User: My starting design is a 72-residue minibinder against a transposase IS200-like domain-containing protein from Bacteroidota. How does it sit?

Target: MVYNPKKHNRKSIRLKGYDYTQKGKYFITICCQDRAHLWGEIIEGKLYLNDAGKMIERWYQCLNTKFEDIECGPYIVMPNHFHAIIINKGQTVTVHSCPTESPKQSQNRTIEKADKTKNNQIKKNQERKNQSEVGGNQSVSPYEHPKNKQKRTAPPKKINQRNRPTALPKVIQWFKTMTTNEYIRGVKQLGWSKFRKRVWQRNYWEHIIRTEQSYKKIEEYIHNNPQNWQKDRLR

Starting binder: MDIDLEGASFHSIFDLILDYQDERDDDDDDDDDDDDSKRIIRQAIDLFYYFFFNDGSPKELAKLILKIIEKN

Computed backbone of the complex, before any changes:
């Protein structure tokens, strides 16, 4: 296999024009600033998370609660970085076509039935209230309420604007924000190690997983990460 | 940055790329610094995935990554 830098350079790591909101699976890596060992340690190939590392796990597992079209795949919290496969299930309509009837739900807004045929948008579109996703930033007093920006009137159904599918960068940004906020509280209240400037580096790496074979190779790579941790790197 | 070429593995090579990134991430908020370092790092990562998914030799990948990193 002959490597040609000029050809490979043209293949941008980040595909221009790629739609990260569509159904897909992504291998991501986020590294701590300064490669700081904030999450735990590895002793003889075994990973031991500290309380901060366990907090990282909890926030990762909350992604599905915050973003209904995101599923949490295999992951590993290493002492100074984090690997995961994040799965975007695509915008699902099934949730709204299930007639479990929350009659209340639909009833509350009866209005809506009005345009129903576009059922799928209304349910997800939300200008909504967040009755169900109280987690997330929201429970605090997030302040950006939508000052009438944007709401295109109707588009979406077409699904675009109103209830836009989740893009990977938004997931990563939310995860970094929530973990950073709780880490700061841990530094102030629980004696967690201080950090310089920020917890996570600004960049993250993603790779689009296109085949089941690649998925399994990455899953195995993640699983074997602790065994391949080299002590000498720590120096 | 050190890597054992005889014992190179995809894990050790990925760690090498992350170490390079950390050494160059000290001034992370300047708008002008990213063009070069980010591009080099993304080139290295893209090459890593190319070898990784095509069952390429980790030893040869390590040599190429070192060349890319040390060129800058």
């Amino acid at each position: 296999m002959v490597y040609n830098p000029k050809k490979h350079n043209r293949k941008s790591i980040r595909l221009k024009g790629y739609d990260y909101t569509q159904k897909g699976k992504y291998f991501i890596t986020i590294c701590c600033q300064d490669r700081a060992h904030l999450w735990g340690e590895i002793i003889e190939g075994k990973l031991y998370l500290n309380d901060a590392g366990k907090m990282i796990e909890r926030w990762y597992q909350c992604l599905n609660t915050k973003f209904e079209d995101i599923e949490c795949g295999p992951y590993i919290v290493m002492p100074n970085h984090f690997h995961a496969i994040i799965i975007n299930k695509g915008q699902t309509v099934t949730v709204h076509s299930c007639p479990t009837e929350s009659p209340k739900q639909s009833q509350n807004r009866t209005i809506e039935k009005a345009d129903k045929t576009k059922n799928n948008q209304i349910k997800k579109n939300q200008e909504r209230k967040n009755q169900s996703e109280v987690g997330g930033n929201q429970s605090v007093s997030p302040y950006e309420h939508p000052k009438n920006k944007q709401k295109r009137t109707a588009p979406p159904k077409k699904i675009n604007q109103r209830n836009r599918p989740t893009a990977l960068p938004k997931v990563i940004q939310w995860f970094k924000t929530m973990t950073t906020n709780e880490y700061i509280r841990g530094v102030k209240q629980l004696g967690w190690s201080k950090f310089r400037k920020r917890v996570w580096q600004r960049n993250y790496w993603e790779h689009i997983i296109r085949t089941e074979q690649s998925y399994k190779k990455i899953e195995e790579y993640i699983h074997n990460n602790p065994q391949n941790w080299q002590k000498d790197r720590l120096r | 940055m050190d890597i054992d070429l005889e014992g190179a593995s995809f894990h050790s090579i990925f760690d090498l790329i992350l170490d390079y990134q950390d050494e160059r991430d000290d001034d992370d908020d300047d708008d002008d610094d990213d063009d070069d370092s980010k591009r080099i790092i993304r080139q290295a990562i893209d090459l890593f995935y190319y070898f990784f998914f095509n069952d390429g030799s980790p030893k040869e990948l390590a040599k190429l990554i070192l060349k890319i990193i040390e060129k800058n």

Model: Mainly on two helices. The first lies against target Arg35, His81, His83 and Tyr221; the second brings aromatic rings to target Phe27, His207 and Lys217. Both reach target Trp205. All structures and binding outcomes here are predictions from modelled interfaces, not measurements.

User: What does a trial of glutamate in place of both Asp30 and Asp33 do? Neither binder loop residue has a steady partner.

Model: The modelled interface holds level. The glutamates keep the charge and likewise find no lasting contact, so the start remains the working design.

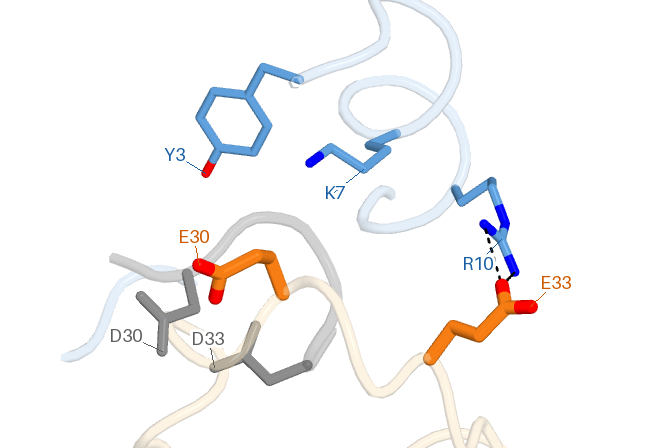
Glutamate in place of Asp30 and Asp33, with old side chains gray, new ones orange, and target Tyr3, Lys7 and Arg10 blue. Each close-up shows one of several predicted models, with close polar atoms joined by dashes; only those that persist from model to model count as bonds in the text.

User: And tyrosine in place of both Phe14 and Phe52? The former touches target Thr29 and His83, the latter target Lys217 and Tyr221.

Model: The modelled interface deteriorates, and no reliable placement emerges. Burying an added hydroxyl may be costly, though either change could be responsible.

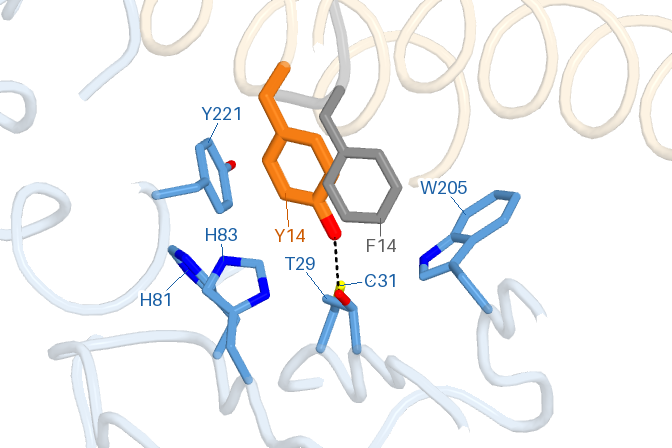
Tyrosine in place of Phe14, near target Thr29 and His83.

User: Valine in place of Phe48, which only grazes target Tyr221?

Model: The modelled interface deteriorates sharply, leaving the binder's position uncertain. So slight a contact hardly explains that; the ring may support the binder's own fold.

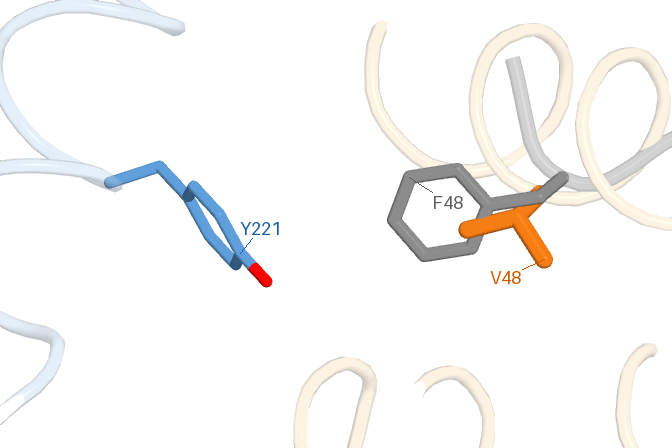
Valine in place of Phe48, beside target Tyr221.

User: What about tryptophan in place of Phe14, against target Thr29 and His83, with threonine in place of Gln43, which brushes target Asn9?

Model: Here the modelled interface deteriorates, with no dependable pose. Tryptophan may be too bulky, or branched threonine may strain the second helix.

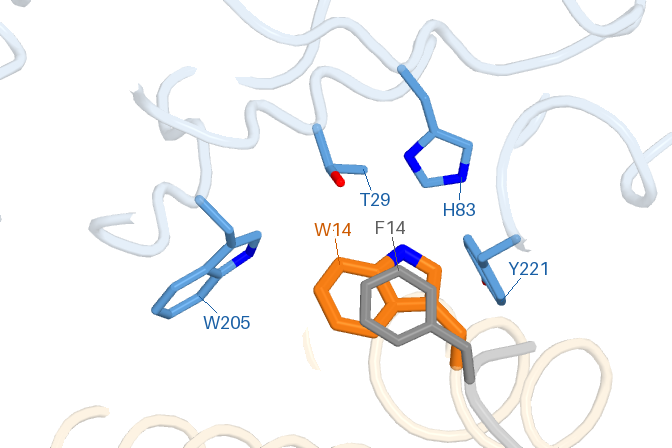
Tryptophan in place of Phe14, among target Thr29, His83, Trp205 and Tyr221.

User: Proline in place of Ser12, which skims target Gln230, and tyrosine in place of Asp15, which forms a salt bridge with target Arg233?

Model: The modelled interface deteriorates greatly, and the new contacts are uncertain. Proline could disrupt the first helix, and tyrosine cannot keep the salt bridge; either might account for it.

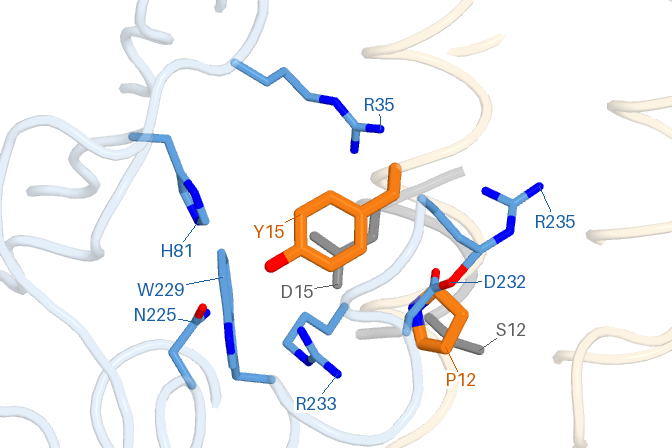
Proline in place of Ser12 and tyrosine in place of Asp15, near target Asp232 and Arg233.

User: Glutamine in place of Ser9, lightly touching target Asn228, and aspartate in place of Leu18, resting on target Arg35 and His81?

Model: A severe deterioration of the modelled interface follows, without a trustworthy pose. Burying a charge where leucine sat is a plausible cause, although that change is not isolated.

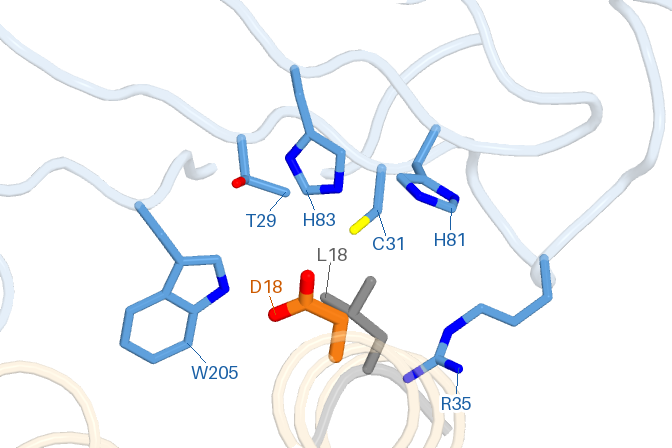
Aspartate in place of Leu18, near target Cys31, Arg35 and His81.

User: Proline in place of Asp36, which has no lasting target contact?

Model: The modelled interface is essentially unchanged. Proline finds no partner either and seems tolerated this early in the second helix, but is not kept.

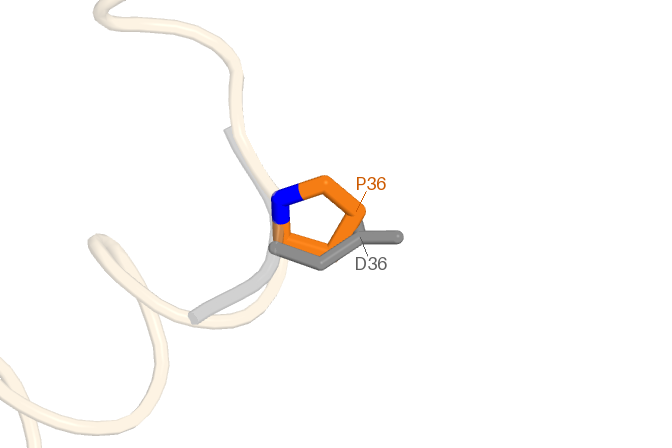
Proline in place of Asp36, with no target residue close enough to draw.

User: How about tyrosine in place of His11, arginine in place of Asp22 and glutamate in place of Asp33?

Model: Binder His11 hydrogen-bonds to target Tyr221's backbone and lies against target Asn224, Asn225 and Asn228. Binder Asp22 touches target Arg35 and hydrogen-bonds to target Gln201 and the backbone of Asp34, whose negative charge is close. Binder Asp33 has no steady partner.

The modelled interface improves, and all three changes enter the working design. Tyr11 keeps histidine's contacts with a larger ring. Arg22 loses the hydrogen bonds but stays against target Asp34 and Arg35, while Glu33 remains free. Target Trp205 now packs against binder Phe14 and Ile17 instead of Gln21 and Ile41. Fuller packing or relief of the repulsion between acids may help, but neither is tested alone.

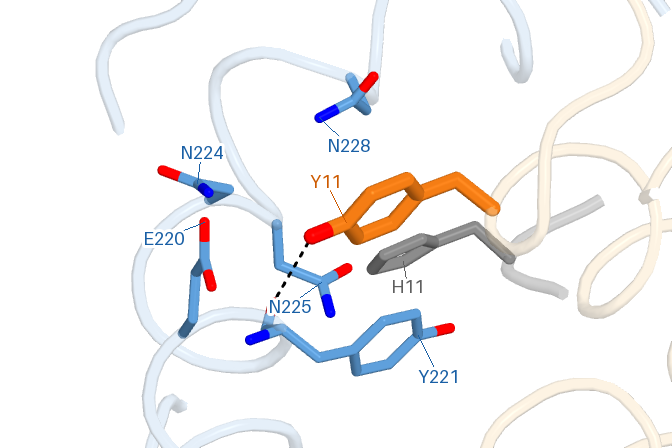
Tyrosine in place of His11, against target Tyr221, Asn224, Asn225 and Asn228.

User: Tyrosine in place of Asp4, which grazes target Arg235, and leucine in place of Phe14, now among target Thr29, His81, His83 and Trp205?

Model: The modelled interface deteriorates markedly, and the binder cannot be placed reliably. All three replacements of Phe14 fare poorly, suggesting a close fit for phenylalanine, though each has a companion change.

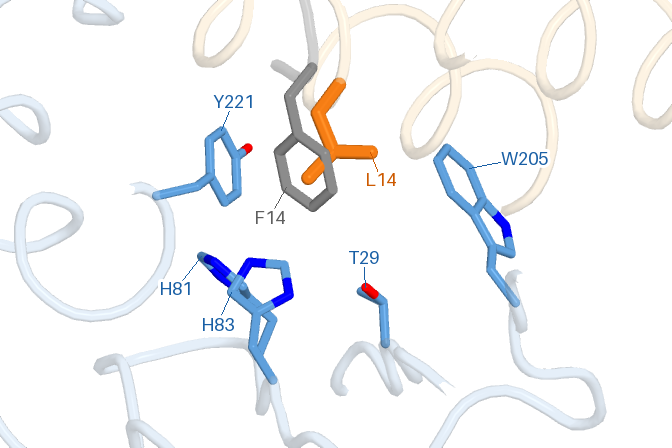
Leucine in place of Phe14, among target Thr29, His81, His83 and Trp205.

User: Glutamine in place of Tyr11, which lies on target Tyr221 and the nearby asparagines, and alanine in place of Lys38, which lacks a steady partner?

Model: With these, the modelled interface deteriorates steeply and the pose becomes uncertain. Losing the ring's broad surface probably matters, though Lys38 could contribute within the binder.

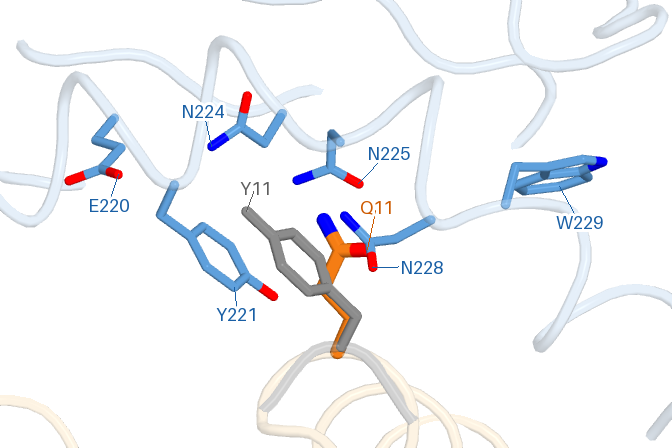
Glutamine in place of Tyr11, overlaid on the earlier pose beside target Tyr221 and Asn225.

User: Valine in place of Gln21, which touches target Gln201 and hydrogen-bonds to target Trp205?

Model: The modelled interface deteriorates. Valine rests on Trp205, but the binder shifts, and its Phe14 and Ile17 leave that ring as Ile41 returns. Glutamine's hydrogen bond, which valine's side chain cannot make, probably helps align the helix.

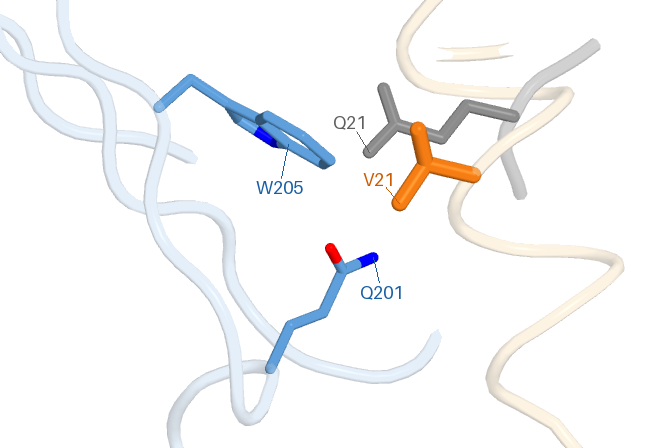
Valine in place of Gln21, beside target Gln201 and Trp205.

User: Glutamate in place of Asp27 and isoleucine in place of Asp30? These loop residues just brush target Lys197 and Arg202, respectively.

Model: The modelled interface deteriorates badly. Neither new residue holds a contact, and the pose shifts, separating binder Phe14 from target His81 and binder Leu18 from target Arg35. Binder Asp28 gains a salt bridge to target Arg202, so a rearranged loop may be displacing the helix.

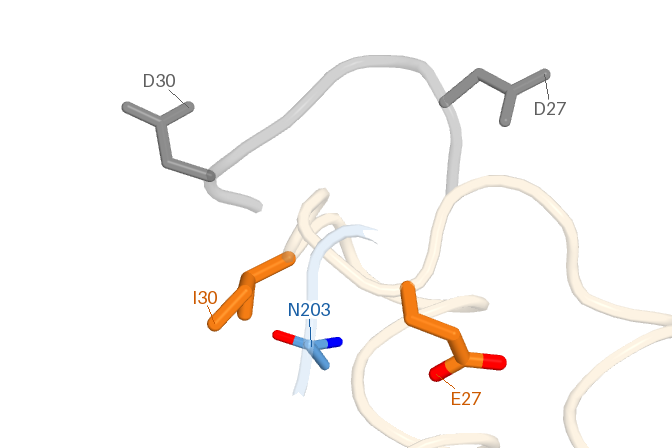
Glutamate in place of Asp27 and isoleucine in place of Asp30 near target Asn203, with the old binder overlaid on the new pose.

User: What about proline in place of Asp36 on this working design? The aspartate still has no steady partner.

Model: This time the modelled interface improves, and the change is kept. Proline makes no stable contact, while binder Arg42 leaves target Ile13 and approaches the like-charged target Arg14. These contacts do not explain the gain; proline may steady the helix's start in this background.

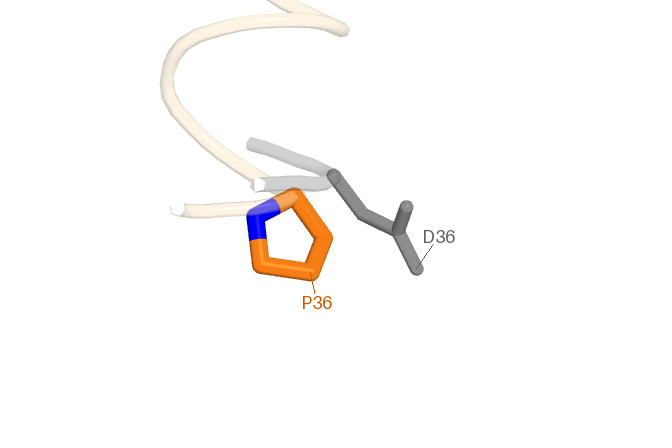
Proline in place of Asp36, with no target residue nearby.

User: Tryptophan in place of Asp30, which skims target Arg202?

Model: The modelled interface deteriorates sharply. Tryptophan only grazes target Arg202 and Asn203, and the shifted binder loses packing at its Phe14, Phe48 and Tyr49, despite gains elsewhere. With glutamate tolerated earlier and isoleucine part of a losing pair, this position seems to prefer an acid to hydrophobic bulk.

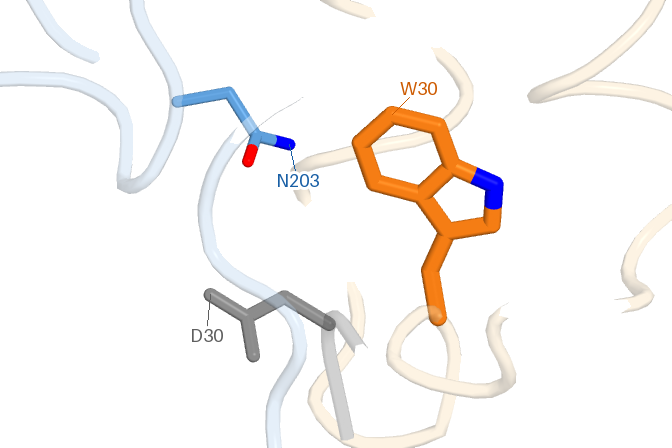
Tryptophan in place of Asp30 near target Asn203, with the old binder overlaid on the new pose.

User: Tyrosine in place of Ser12, methionine in place of Ile17 and asparagine in place of Asp26?

Model: Beforehand, Ser12 touches target Asp232, Ile17 rests on target Trp205, and Asp26 forms salt bridges with target Arg196 and Lys197. The modelled interface stays about level, so nothing is kept. In a shifted pose, Tyr12 meets target Gln230 and Arg233, Met17 stays on Trp205, and Asn26 loses both bridges. Gains and losses may cancel.

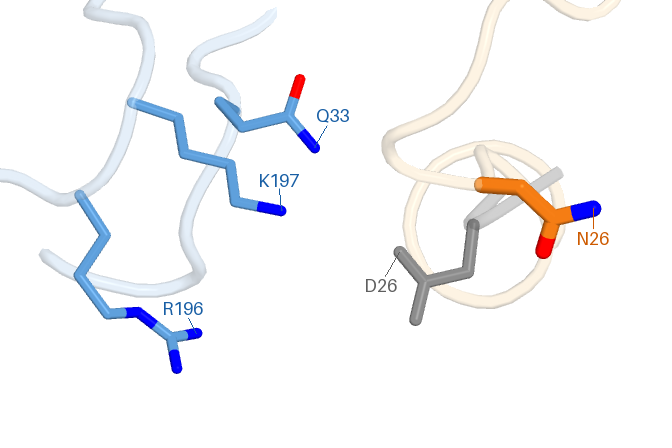
Asparagine in place of Asp26, near target Gln33, Arg196 and Lys197.

User: Glutamate in place of Asp19, salt-bridged to target Arg35, and histidine in place of Gln21, hydrogen-bonded to target Gln201 and Trp205?

Model: The modelled interface deteriorates heavily. Glu19 keeps the bridge, but His21 rests on Trp205 without either hydrogen bond, and binder Phe14 and Ile17 shift off that ring. The resemblance to the valine trial points toward losing glutamine as the cause.

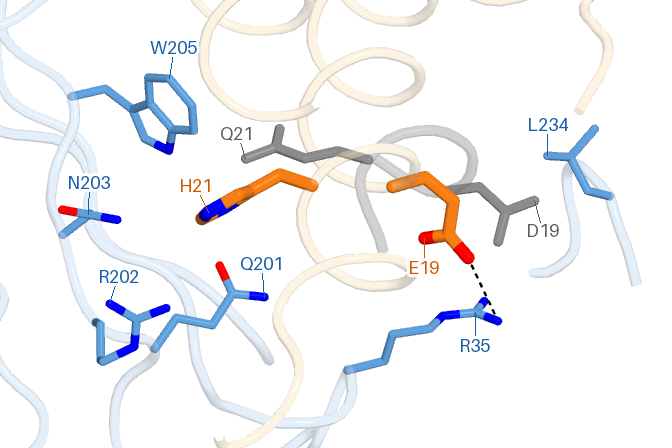
Glutamate in place of Asp19 and histidine in place of Gln21, near target Arg35, Gln201 and Trp205.

User: Methionine in place of Leu18, now against target Cys31 and Arg35, with glutamate in place of Asp19, which pairs with that arginine?

Model: The modelled interface improves, and both changes are carried forward. Met18 keeps leucine's contacts and adds target His81, while Glu19 both bridges to and lies along Arg35. Longer, flexible side chains may fit this patch better, though their contributions cannot be separated.

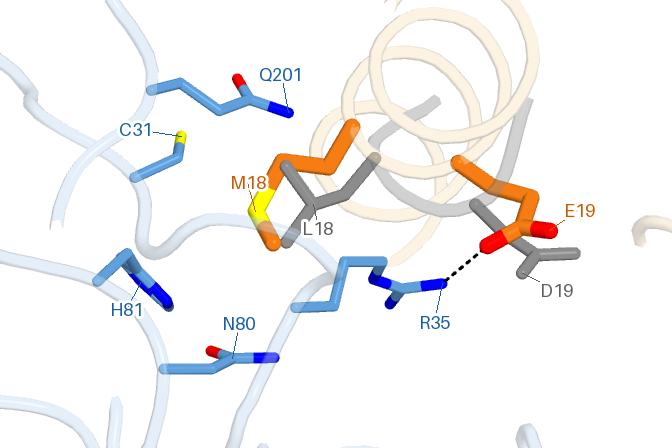
Methionine in place of Leu18 and glutamate in place of Asp19, near target Cys31, Arg35 and His81.

User: Which design is best overall?

Model: The working design with Tyr11, Met18, Glu19, Arg22, Glu33 and Pro36, whose modelled interface is confidently placed and improves greatly on the start.

Its sequence: MDIDLEGASFYSIFDLIMEYQRERDDDDDDDDEDDPSKRIIRQAIDLFYYFFFNDGSPKELAKLILKIIEKN

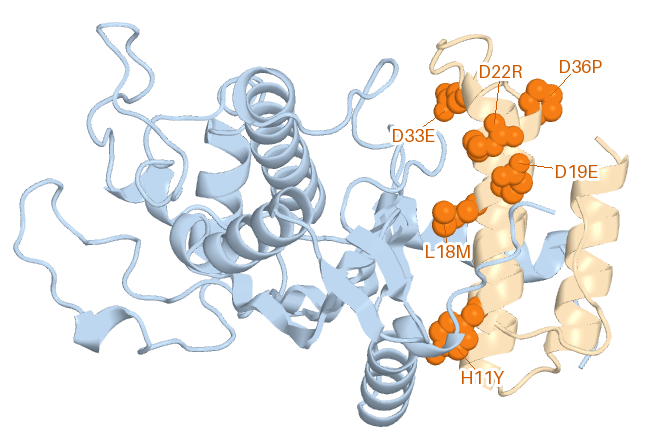
The whole complex, target pale blue and binder pale orange, with side chains that differ from the start as orange spheres.

User: What does this target want from a binder?

Model: On the binder's first helix, the predictions favor a ring at 11 against target Tyr221, phenylalanine at 14 by target His81 and His83, and a flexible hydrophobic residue at 18. They also favor an acid at 19 for target Arg35, glutamine at 21 to hydrogen-bond with target Gln201 and Trp205, and possibly arginine at 22 beside target Asp34.

On the second helix, they favor proline at 36 in the improved background, and retaining the aromatic residues at 48, 49, 52 and 53, which cover target Trp205, His207, Ile218 and Tyr221.

They disfavor valine at binder positions 21 and 48 and hydrophobic bulk at 30. Less certainly, since those changes come in pairs, they argue against replacing Phe14 or introducing glutamine at 11, proline at 12, aspartate at 18 or histidine at 21.